User: Which surface of the cytidine deaminase from Neoptera does this minibinder cover?
The target is MDQATSTSLGKLIPFEQTSASVQNLLQLSCVARNHAYAPYSKFAVGAALLCRDGEIFQGCNVENSSYGLSVCAEQTAIVKAISSGNRNISAIAVVADSNSFVTTPCGKCRQFINEFGTQIDVYCAKTDLKEVLLSNISNLLPYSFHIMR
The starting binder is DKLQEMKDAAEEAKEKLEELKEEVDASGVDDDTVEEFKRVARMIRNYADGILQFMEYLPDPPNPPKMLESTEEEMNEDFEKLLELFDKIMAQQ

Folding the sequences together gives this model.
């Protein structure tokens, strides 16, 4: 029996059925989440990205009292990768406990990721790591959003 | 104790990996095989680090060894691949 569920955002499957690479990034995202600075929203997010050469960069959200200055976990990880000279991003995992059944990057973070590749894989889970959304940035940033009602 | 076995395996893999990297660096070989060796070595380190870091921050889940089983298995499989690449590199020396 299929244990996977297809959604408009991607494929939702049990954690134990994901690859070791996906599990590794999600586990590291959990670790990174513990370092979040989110005193205002109380919403901690962790991220880990994998580059094509195998380098991993972890990040967490860092809030500011001036809300527009807050930095998301995905941006933190990407900025670390870029500033270390690595621009070839293969995948990003994100972990947070949202109110929805699965956590996904916000619109600003989706656009930020898309700058570095339209085919970057995106893996999303809650901290209990029971189910994983297997997606990519093109699924999360739909082409027709802006005009094609 | 299963978690301790996984921890020991991850630490051992990292230790052996560093030994092999030193020999590859000393070999003077610099081709596509060395580049693949470095990529596989980085993946092994990623899996080992994932096991070790997640264990340190792991809450009290129902089955923690099962959550790490796939990453440990892939770490071990990649190490077998690393040894094959190592043998090819040493043969060129």
């Amino acid at each position: 029996m299929d244990q996977a569920t297809s959604t408009s955002l991607g494929k939702l499957i049990p954690f134990e059925q994901t690859s070791a690479s996906v599990q590794n990034l999600l586990q590291l995202s959990c670790v990174a989440r513990n370092h979040a600075y989110a005193p205002y929203s109380k919403f901690a997010v962790g991220a880990a990205l994998l580059c094509r050469d195998g380098e991993i960069f972890q990040g967490c959200n860092v809030e500011n009292s001036s809300y527009g200055l807050s930095v998301c976990a995905e941006q933190t990880a990407i900025v670390k990768a870029i500033s270390s000279g690595n621009r070839n991003i293969s995948a990003i995992a994100v972990v947070a406990d949202s109110n929805s059944f699965v956590t996904t990057p916000c619109g600003k973070c989706r656009q930020f990721i898309n700058e570095f590749g339209t085919q970057i894989d995106v893996y999303c889970a809650k901290t209990d790591l029971k189910e994983v959304l297997l997606s990519n940035i093109s699924n999360l940033l739909p082409y027709s959003f802006h005009i094609m009602r | 104790d299963k978690l301790q076995e996984m921890k020991d395996a991850a630490e051992e893999a990292k230790e052996k990996l560093e030994e092999l990297k030193e020999e590859v660096d000393a070999s003077g070989v610099d081709d596509d095989t060395v580049e693949e060796f470095k990529r596989v070595a980085r993946m092994i380190r990623n899996y080992a680090d994932g096991i070790l870091q997640f264990m340190e921050y792991l809450p009290d889940p129902p089955n923690p060894p099962k959550m790490l089983e796939s990453t440990e298995e892939e770490m071990n499989e990649d190490f077998e691949k690393l040894l094959e690449l190592f043998d090819k590199i040493m043969a060129q020396q």

Expert: Its second and third helices cover a helical stretch of the target, roughly Ala20 to Asn34, along with the neighboring Asp53 to Gln58 segment and a loop bearing Leu129. All structures and binding outcomes here are computed predictions, not measurements.

User: Is Y47M/Y57R/E74S predicted to bind more strongly, more weakly or the same?

Expert: Far more weakly, with no reliable pose. In the parent sequence, the best design so far, Tyr47 lies against target Ala20, Ser21 and Asn24, Tyr57 against Val31 and Asn34, and Glu74 against Ala20. Losing both broad rings may cost packing, though no swap is isolated.

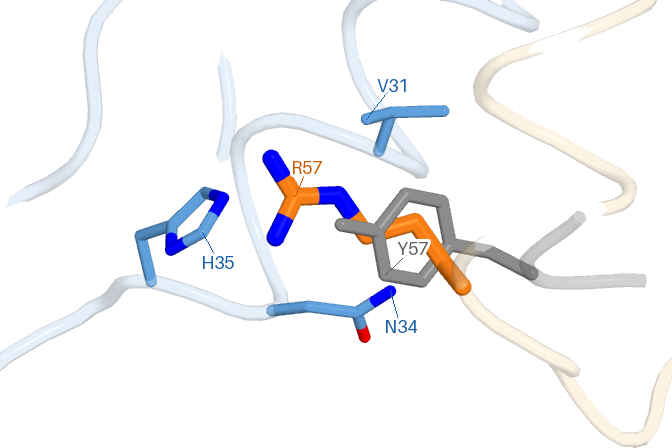
Y57R near target Val31, Asn34 and His35, with the old side chain gray, the new one orange and target residues blue. Only one of the repeated predictions is pictured each time, with dashes for its possible hydrogen bonds; only those that persist from model to model count as bonds in the text.

User: Does Q4E/A26E rate as positive, negative or null for affinity?

Expert: Null, most likely, so neither swap is kept. Both lie in the binder's first helix, without lasting target contact before or after. Binder Tyr57 gains a backbone hydrogen bond to target Asn34, to no evident benefit.

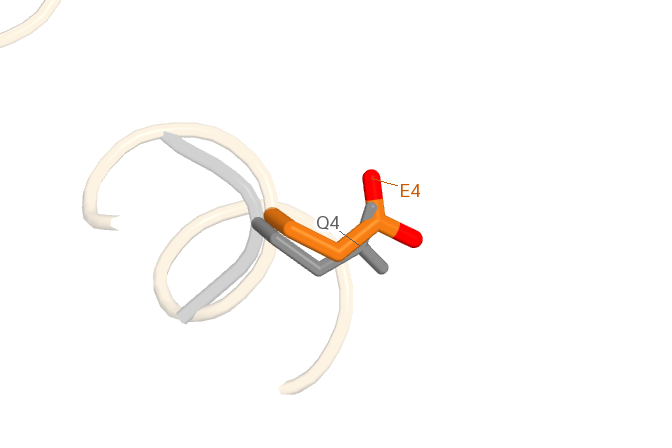
Q4E, with no target residue near enough to draw.

User: With Q53V/L68S, does binding tighten or loosen?

Expert: It loosens sharply in the prediction, leaving no trustworthy pose. Binder Gln53 packs against target Leu28 and Val31 and hydrogen-bonds to Gln58, while Leu68 only grazes Gln27. Valine may be too short, or serine may undermine the binder's third helix.

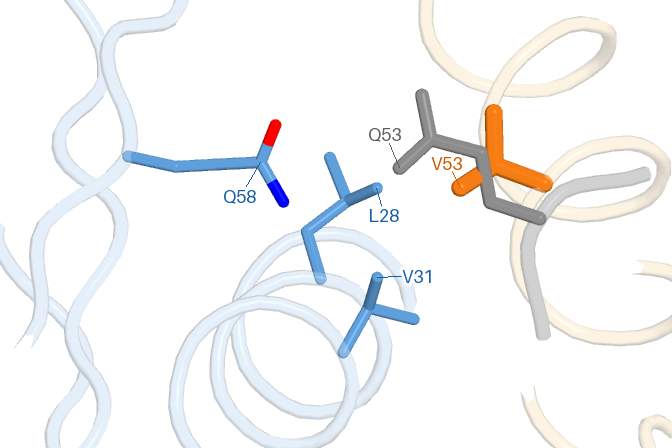
Q53V near target Leu28, Val31 and Gln58.

User: Where does Y57H/M67L/L68R fall: stronger, weaker or unchanged?

Expert: A much weaker predicted binder, with no dependable placement. Binder Met67 normally touches target Leu129 and hydrogen-bonds through its backbone to Gln27. Leucine could keep that bond, so I suspect its branched shape, the smaller ring at 57 or the new charge at 68.

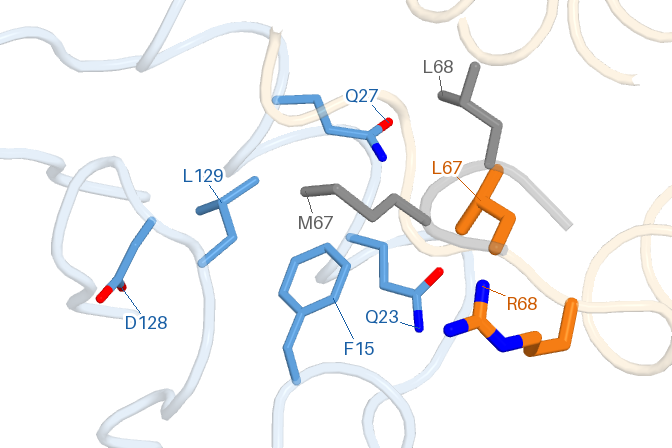
M67L/L68R near target Phe15, Gln27 and Leu129.

User: How does S70L/T71V rate for affinity?

Expert: Positive, the model suggests, and this variant becomes the parent sequence. On the binder's third helix, Ser70 only brushes target Ala20 and Gln23, whereas leucine packs against both and Ser19. Val71 keeps threonine's contact with Asn24 but loses Ala20. More nonpolar surface against the target helix may help, through either swap.

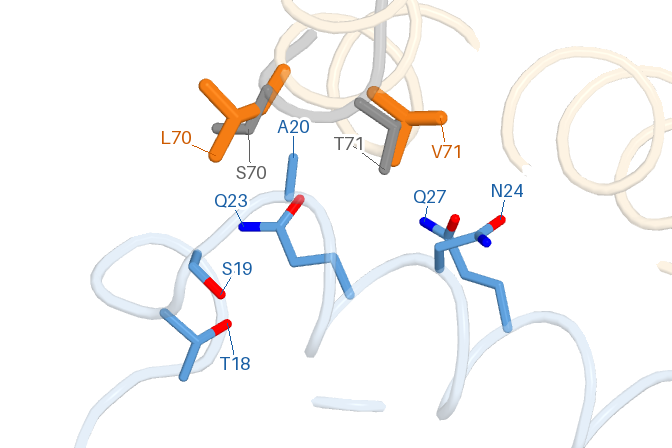
S70L/T71V near target Ser19, Ala20, Gln23 and Asn24.

User: Does R42K/N46D/V71T tighten or loosen the interaction?

Expert: It is predicted to loosen it greatly, and the pose becomes uncertain. Binder Arg42 hydrogen-bonds to the backbone of target Asp53, and Asn46 to that of Gly54 while touching Ile56. Both change, and binder position 71, against target Asn24, regains its hydroxyl, so the cause is unclear.

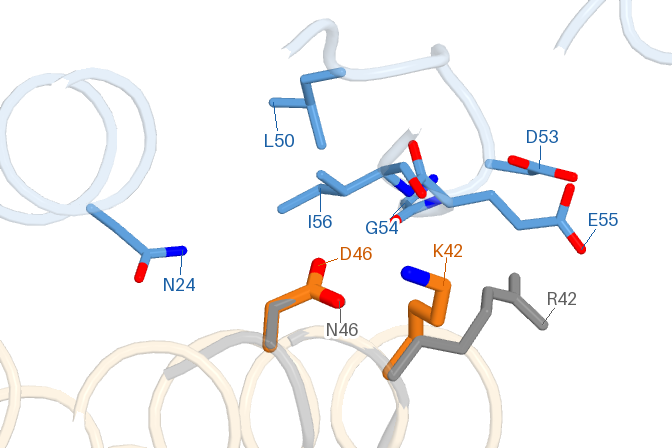
R42K/N46D overlaid on the earlier pose, near target Asp53, Gly54, Glu55 and Ile56.

User: Is N46D/F54M/V71L stronger, weaker or no different?

Expert: Much weaker, as modelled, without a settled pose. Aspartate lacks the amide hydrogens that binder Asn46 can offer target Gly54. Methionine also replaces the flat Phe54 ring lying on target Gln27 and Leu129, and leucine may crowd target Asn24.

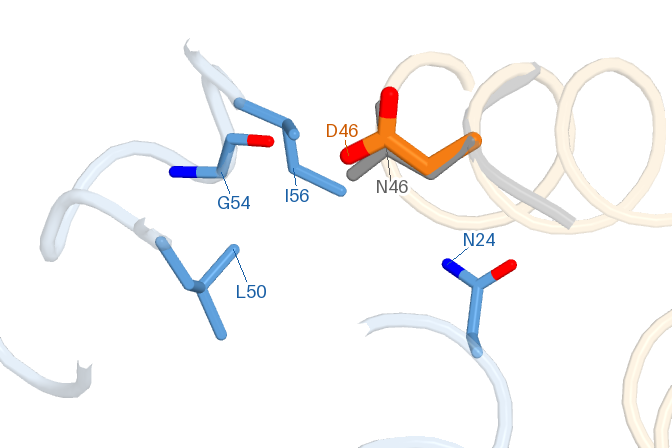
N46D overlaid on the earlier pose, near target Asn24, Gly54 and Ile56.

User: Positive, negative or null for R42K/N46D alone?

Expert: Strongly negative for predicted affinity, again without a credible pose, so this pair does harm even with binder Val71 intact. Lysine keeps the charge but lacks arginine's reach and multiple donors, while aspartate brings negative charge near target Asp53 and Glu55. Either could be responsible.

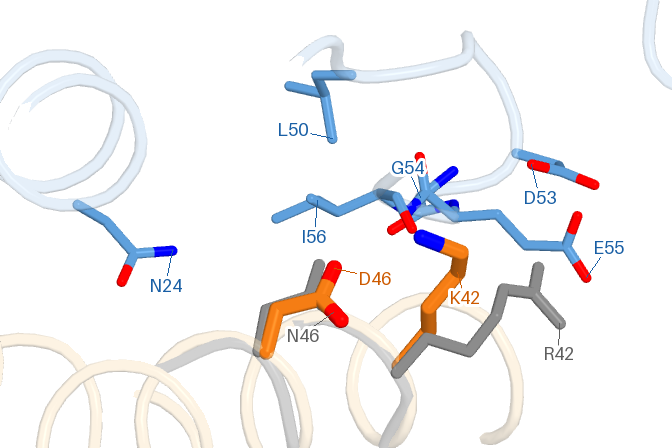
R42K/N46D overlaid on the earlier pose, near target Asp53, Gly54 and Glu55.

User: Is binding tighter or looser with F54L/V71H?

Expert: Far looser, by the look of the prediction, which finds no firm pose. Leucine offers target Gln27 and Leu129 less surface than binder Phe54 does, and histidine may be too bulky where Val71 meets target Asn24.

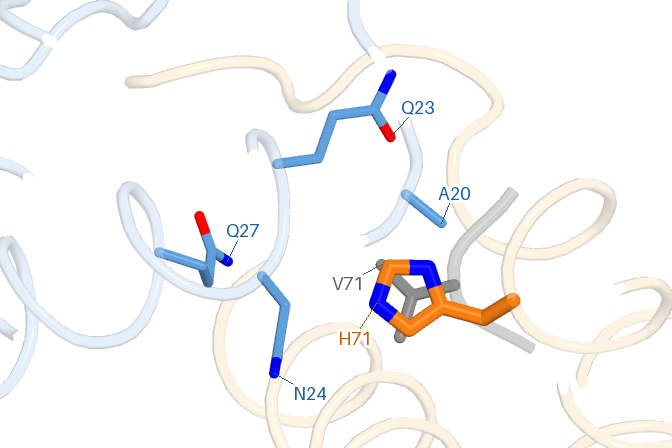
V71H near target Ala20, Gln23, Asn24 and Gln27.

User: Which bin suits N46H/Y47F: stronger, weaker or no change?

Expert: Weaker by a wide predicted margin, with placement in doubt. Histidine may not fit where binder Asn46 meets target Gly54 and Ile56. Phenylalanine keeps a ring for target Ala20 and Asn24, but this variant cannot tell us whether the lost hydroxyl matters.

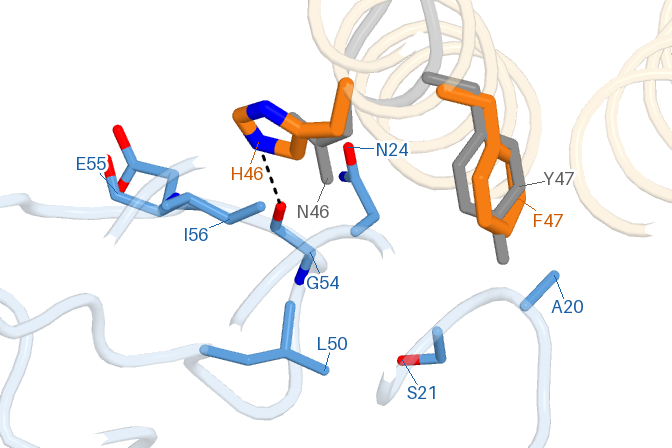
N46H/Y47F near target Ala20, Asn24, Gly54 and Ile56.

User: What rating does Y47R/F54L get for affinity?

Expert: Very negative, most likely, and no convincing pose emerges. The binder's second helix loses one ring against target Ala20 and Asn24 and another against Gln27 and Leu129. Arginine and leucine probably cover these uncharged patches less well.

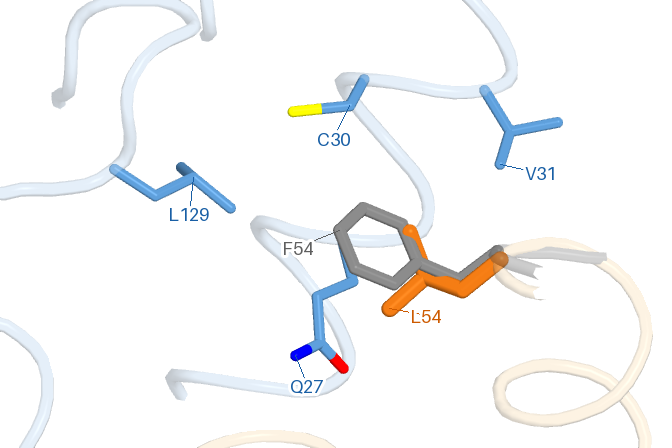
F54L overlaid on the earlier pose, near target Gln27, Cys30, Val31 and Leu129.

User: Does R42A/Q53K tighten or loosen things?

Expert: Predicted binding loosens markedly, with no reliable docking. Alanine cannot reproduce binder Arg42's hydrogen bond to target Asp53. Lysine at binder position 53 puts positive charge beside target Leu28 and Val31 and, unlike glutamine, cannot accept a hydrogen bond.

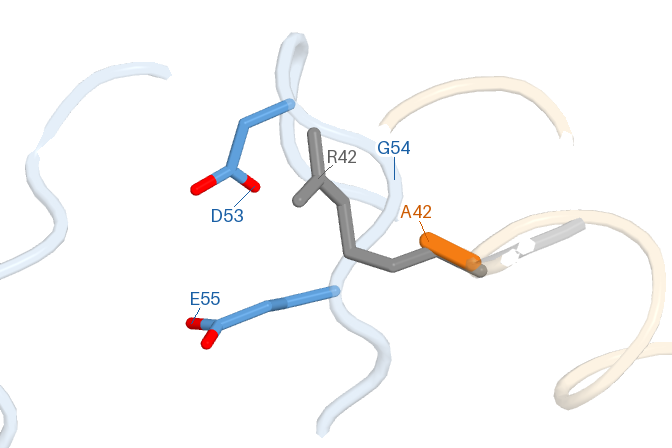
R42A overlaid on the earlier pose, near target Asp53, Gly54 and Glu55.

User: Stronger, weaker or unchanged for L58Y/L70N/E74Q?

Expert: A stronger predicted binder, so all three swaps join the parent sequence. In a binder loop, Tyr58 just reaches target Thr127, where leucine has no steady contact. Asn70 keeps only target Gln23, so leucine's wider packing appears dispensable. Gln74 touches target Ala20 as glutamate does, minus the charge. These contacts do not clearly explain the gain.

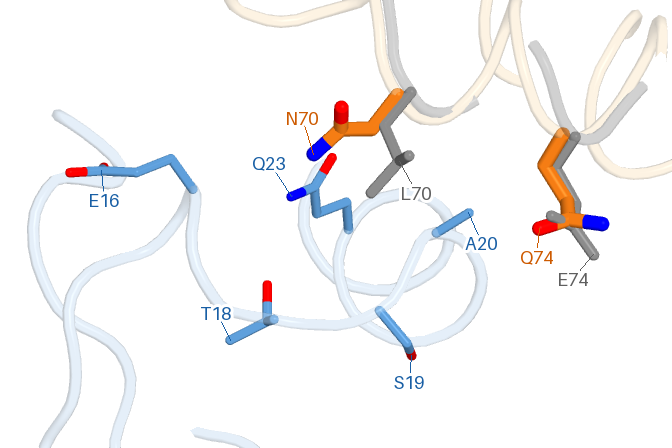
L70N/E74Q near target Glu16, Ser19, Ala20 and Gln23.

User: Is R42E/Y47L/L68A positive, negative or null?

Expert: Heavily negative in the prediction, with no clear pose. Glutamate at binder position 42 cannot donate arginine's hydrogen bond, and target Asp53 and Glu55 may repel it. The binder also loses its ring against target Asn24 and shortens the side chain skimming Gln27.

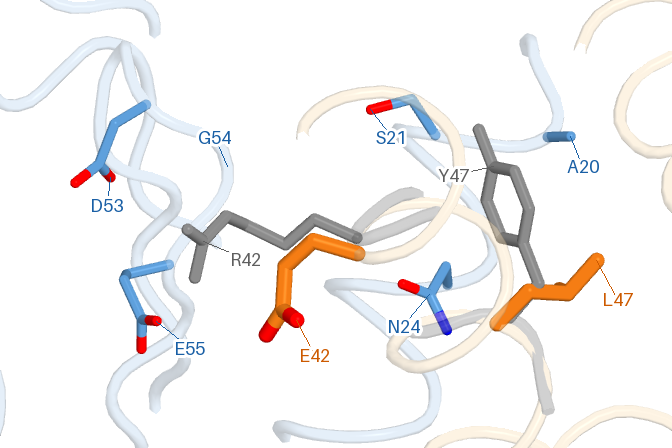
R42E/Y47L overlaid on the earlier pose, near target Asn24, Asp53 and Glu55.

User: Tighter or looser with M67P/N70S?

Expert: Much looser, as computed. Binder Pro67 touches target Phe15, giving up methionine's Leu129 contact and the backbone bond to Gln27. Ser70 only skims target Ala20 and Gln23. Binder Arg42 also loses its bond to target Asp53, and Phe54 its contact with Leu129. Proline, which lacks a backbone NH, may shift the whole fit.

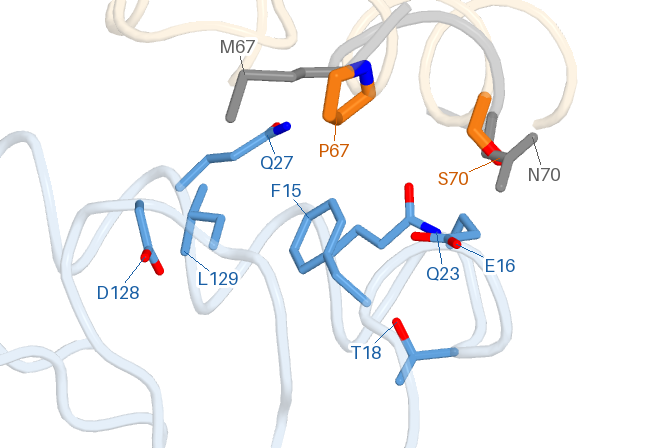
M67P/N70S near target Phe15, Gln23, Gln27 and Leu129.

User: Does Q53E/P64L come out stronger, weaker or the same?

Expert: Stronger in the prediction, and both swaps are carried forward. Binder Glu53 keeps target Val31 but loses Leu28 and the hydrogen bond to Gln58, so that bond seems optional. Position 64 has no lasting target contact either way. Elsewhere, binder Tyr58 gains hydrogen bonds to target Asn34 and the Cys30 backbone, and Arg39 meets target Asp53, while Asn70 leaves Gln23. A slight reseating may explain the gain, from either swap.

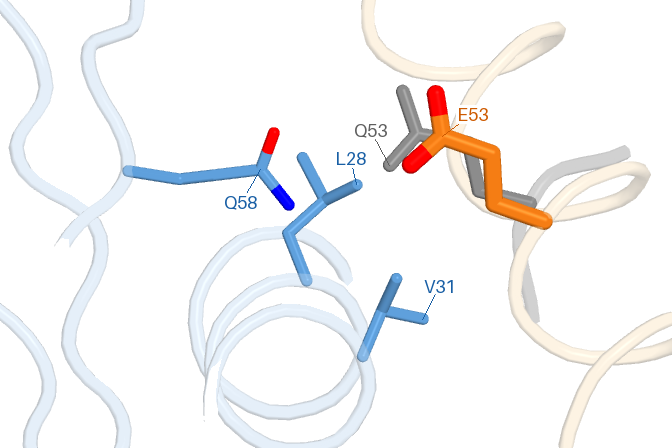
Q53E near target Leu28, Val31 and Gln58.

User: How would you rate N46S/F54Q?

Expert: Strongly negative for expected affinity, with no secure pose. Binder Asn46 hydrogen-bonds to target Asn24 and Gly54, and serine may be too short to reach the latter. Glutamine puts a polar amide where binder Phe54 covers target Gln27, Cys30 and Leu129.

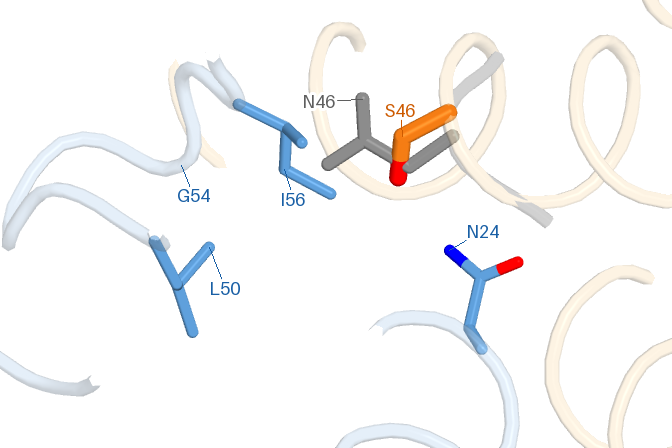
N46S near target Asn24, Gly54 and Ile56.

User: Which design is best overall, and what does this target want?

Expert: The best carries Q53E/L58Y/P64L/S70N/T71V/E74Q, has a confidently modelled interface, and is predicted to bind far better than the start.
Its sequence is DKLQEMKDAAEEAKEKLEELKEEVDASGVDDDTVEEFKRVARMIRNYADGILEFMEYYPDPPNLPKMLENVEEQMNEDFEKLLELFDKIMAQQ

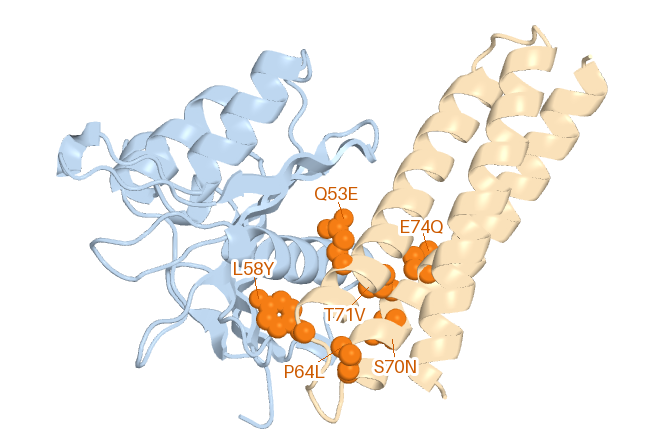
The whole final complex, with the target pale blue, the binder pale orange and side chains that differ from the start as orange spheres.

The predictions favor a binder with hydrogen-bond donors for the target's Asp53 and Gly54 backbone, supplied by Arg42 and Asn46. They favor aromatic rings along the target helix: Tyr47 on Asn24, Phe54 on Gln27, Cys30 and Leu129, Tyr57 on Val31, Asn34 and His35, and Tyr58 by Cys30 and Asn34. Glutamine or glutamate suits binder position 53, against target Val31. On the binder's third helix, they favor Met67 against target Leu129, compact Val71 against Gln23 and Asn24, and Gln74 beside Ala20, while position 70 accepts leucine or asparagine.

They disfavor acids at binder positions 42 and 46, proline at 67, bulk at 71, and replacing the rings at 47, 54 and 57 or Leu68. Because swaps always come in groups, each preference for a single position remains an inference.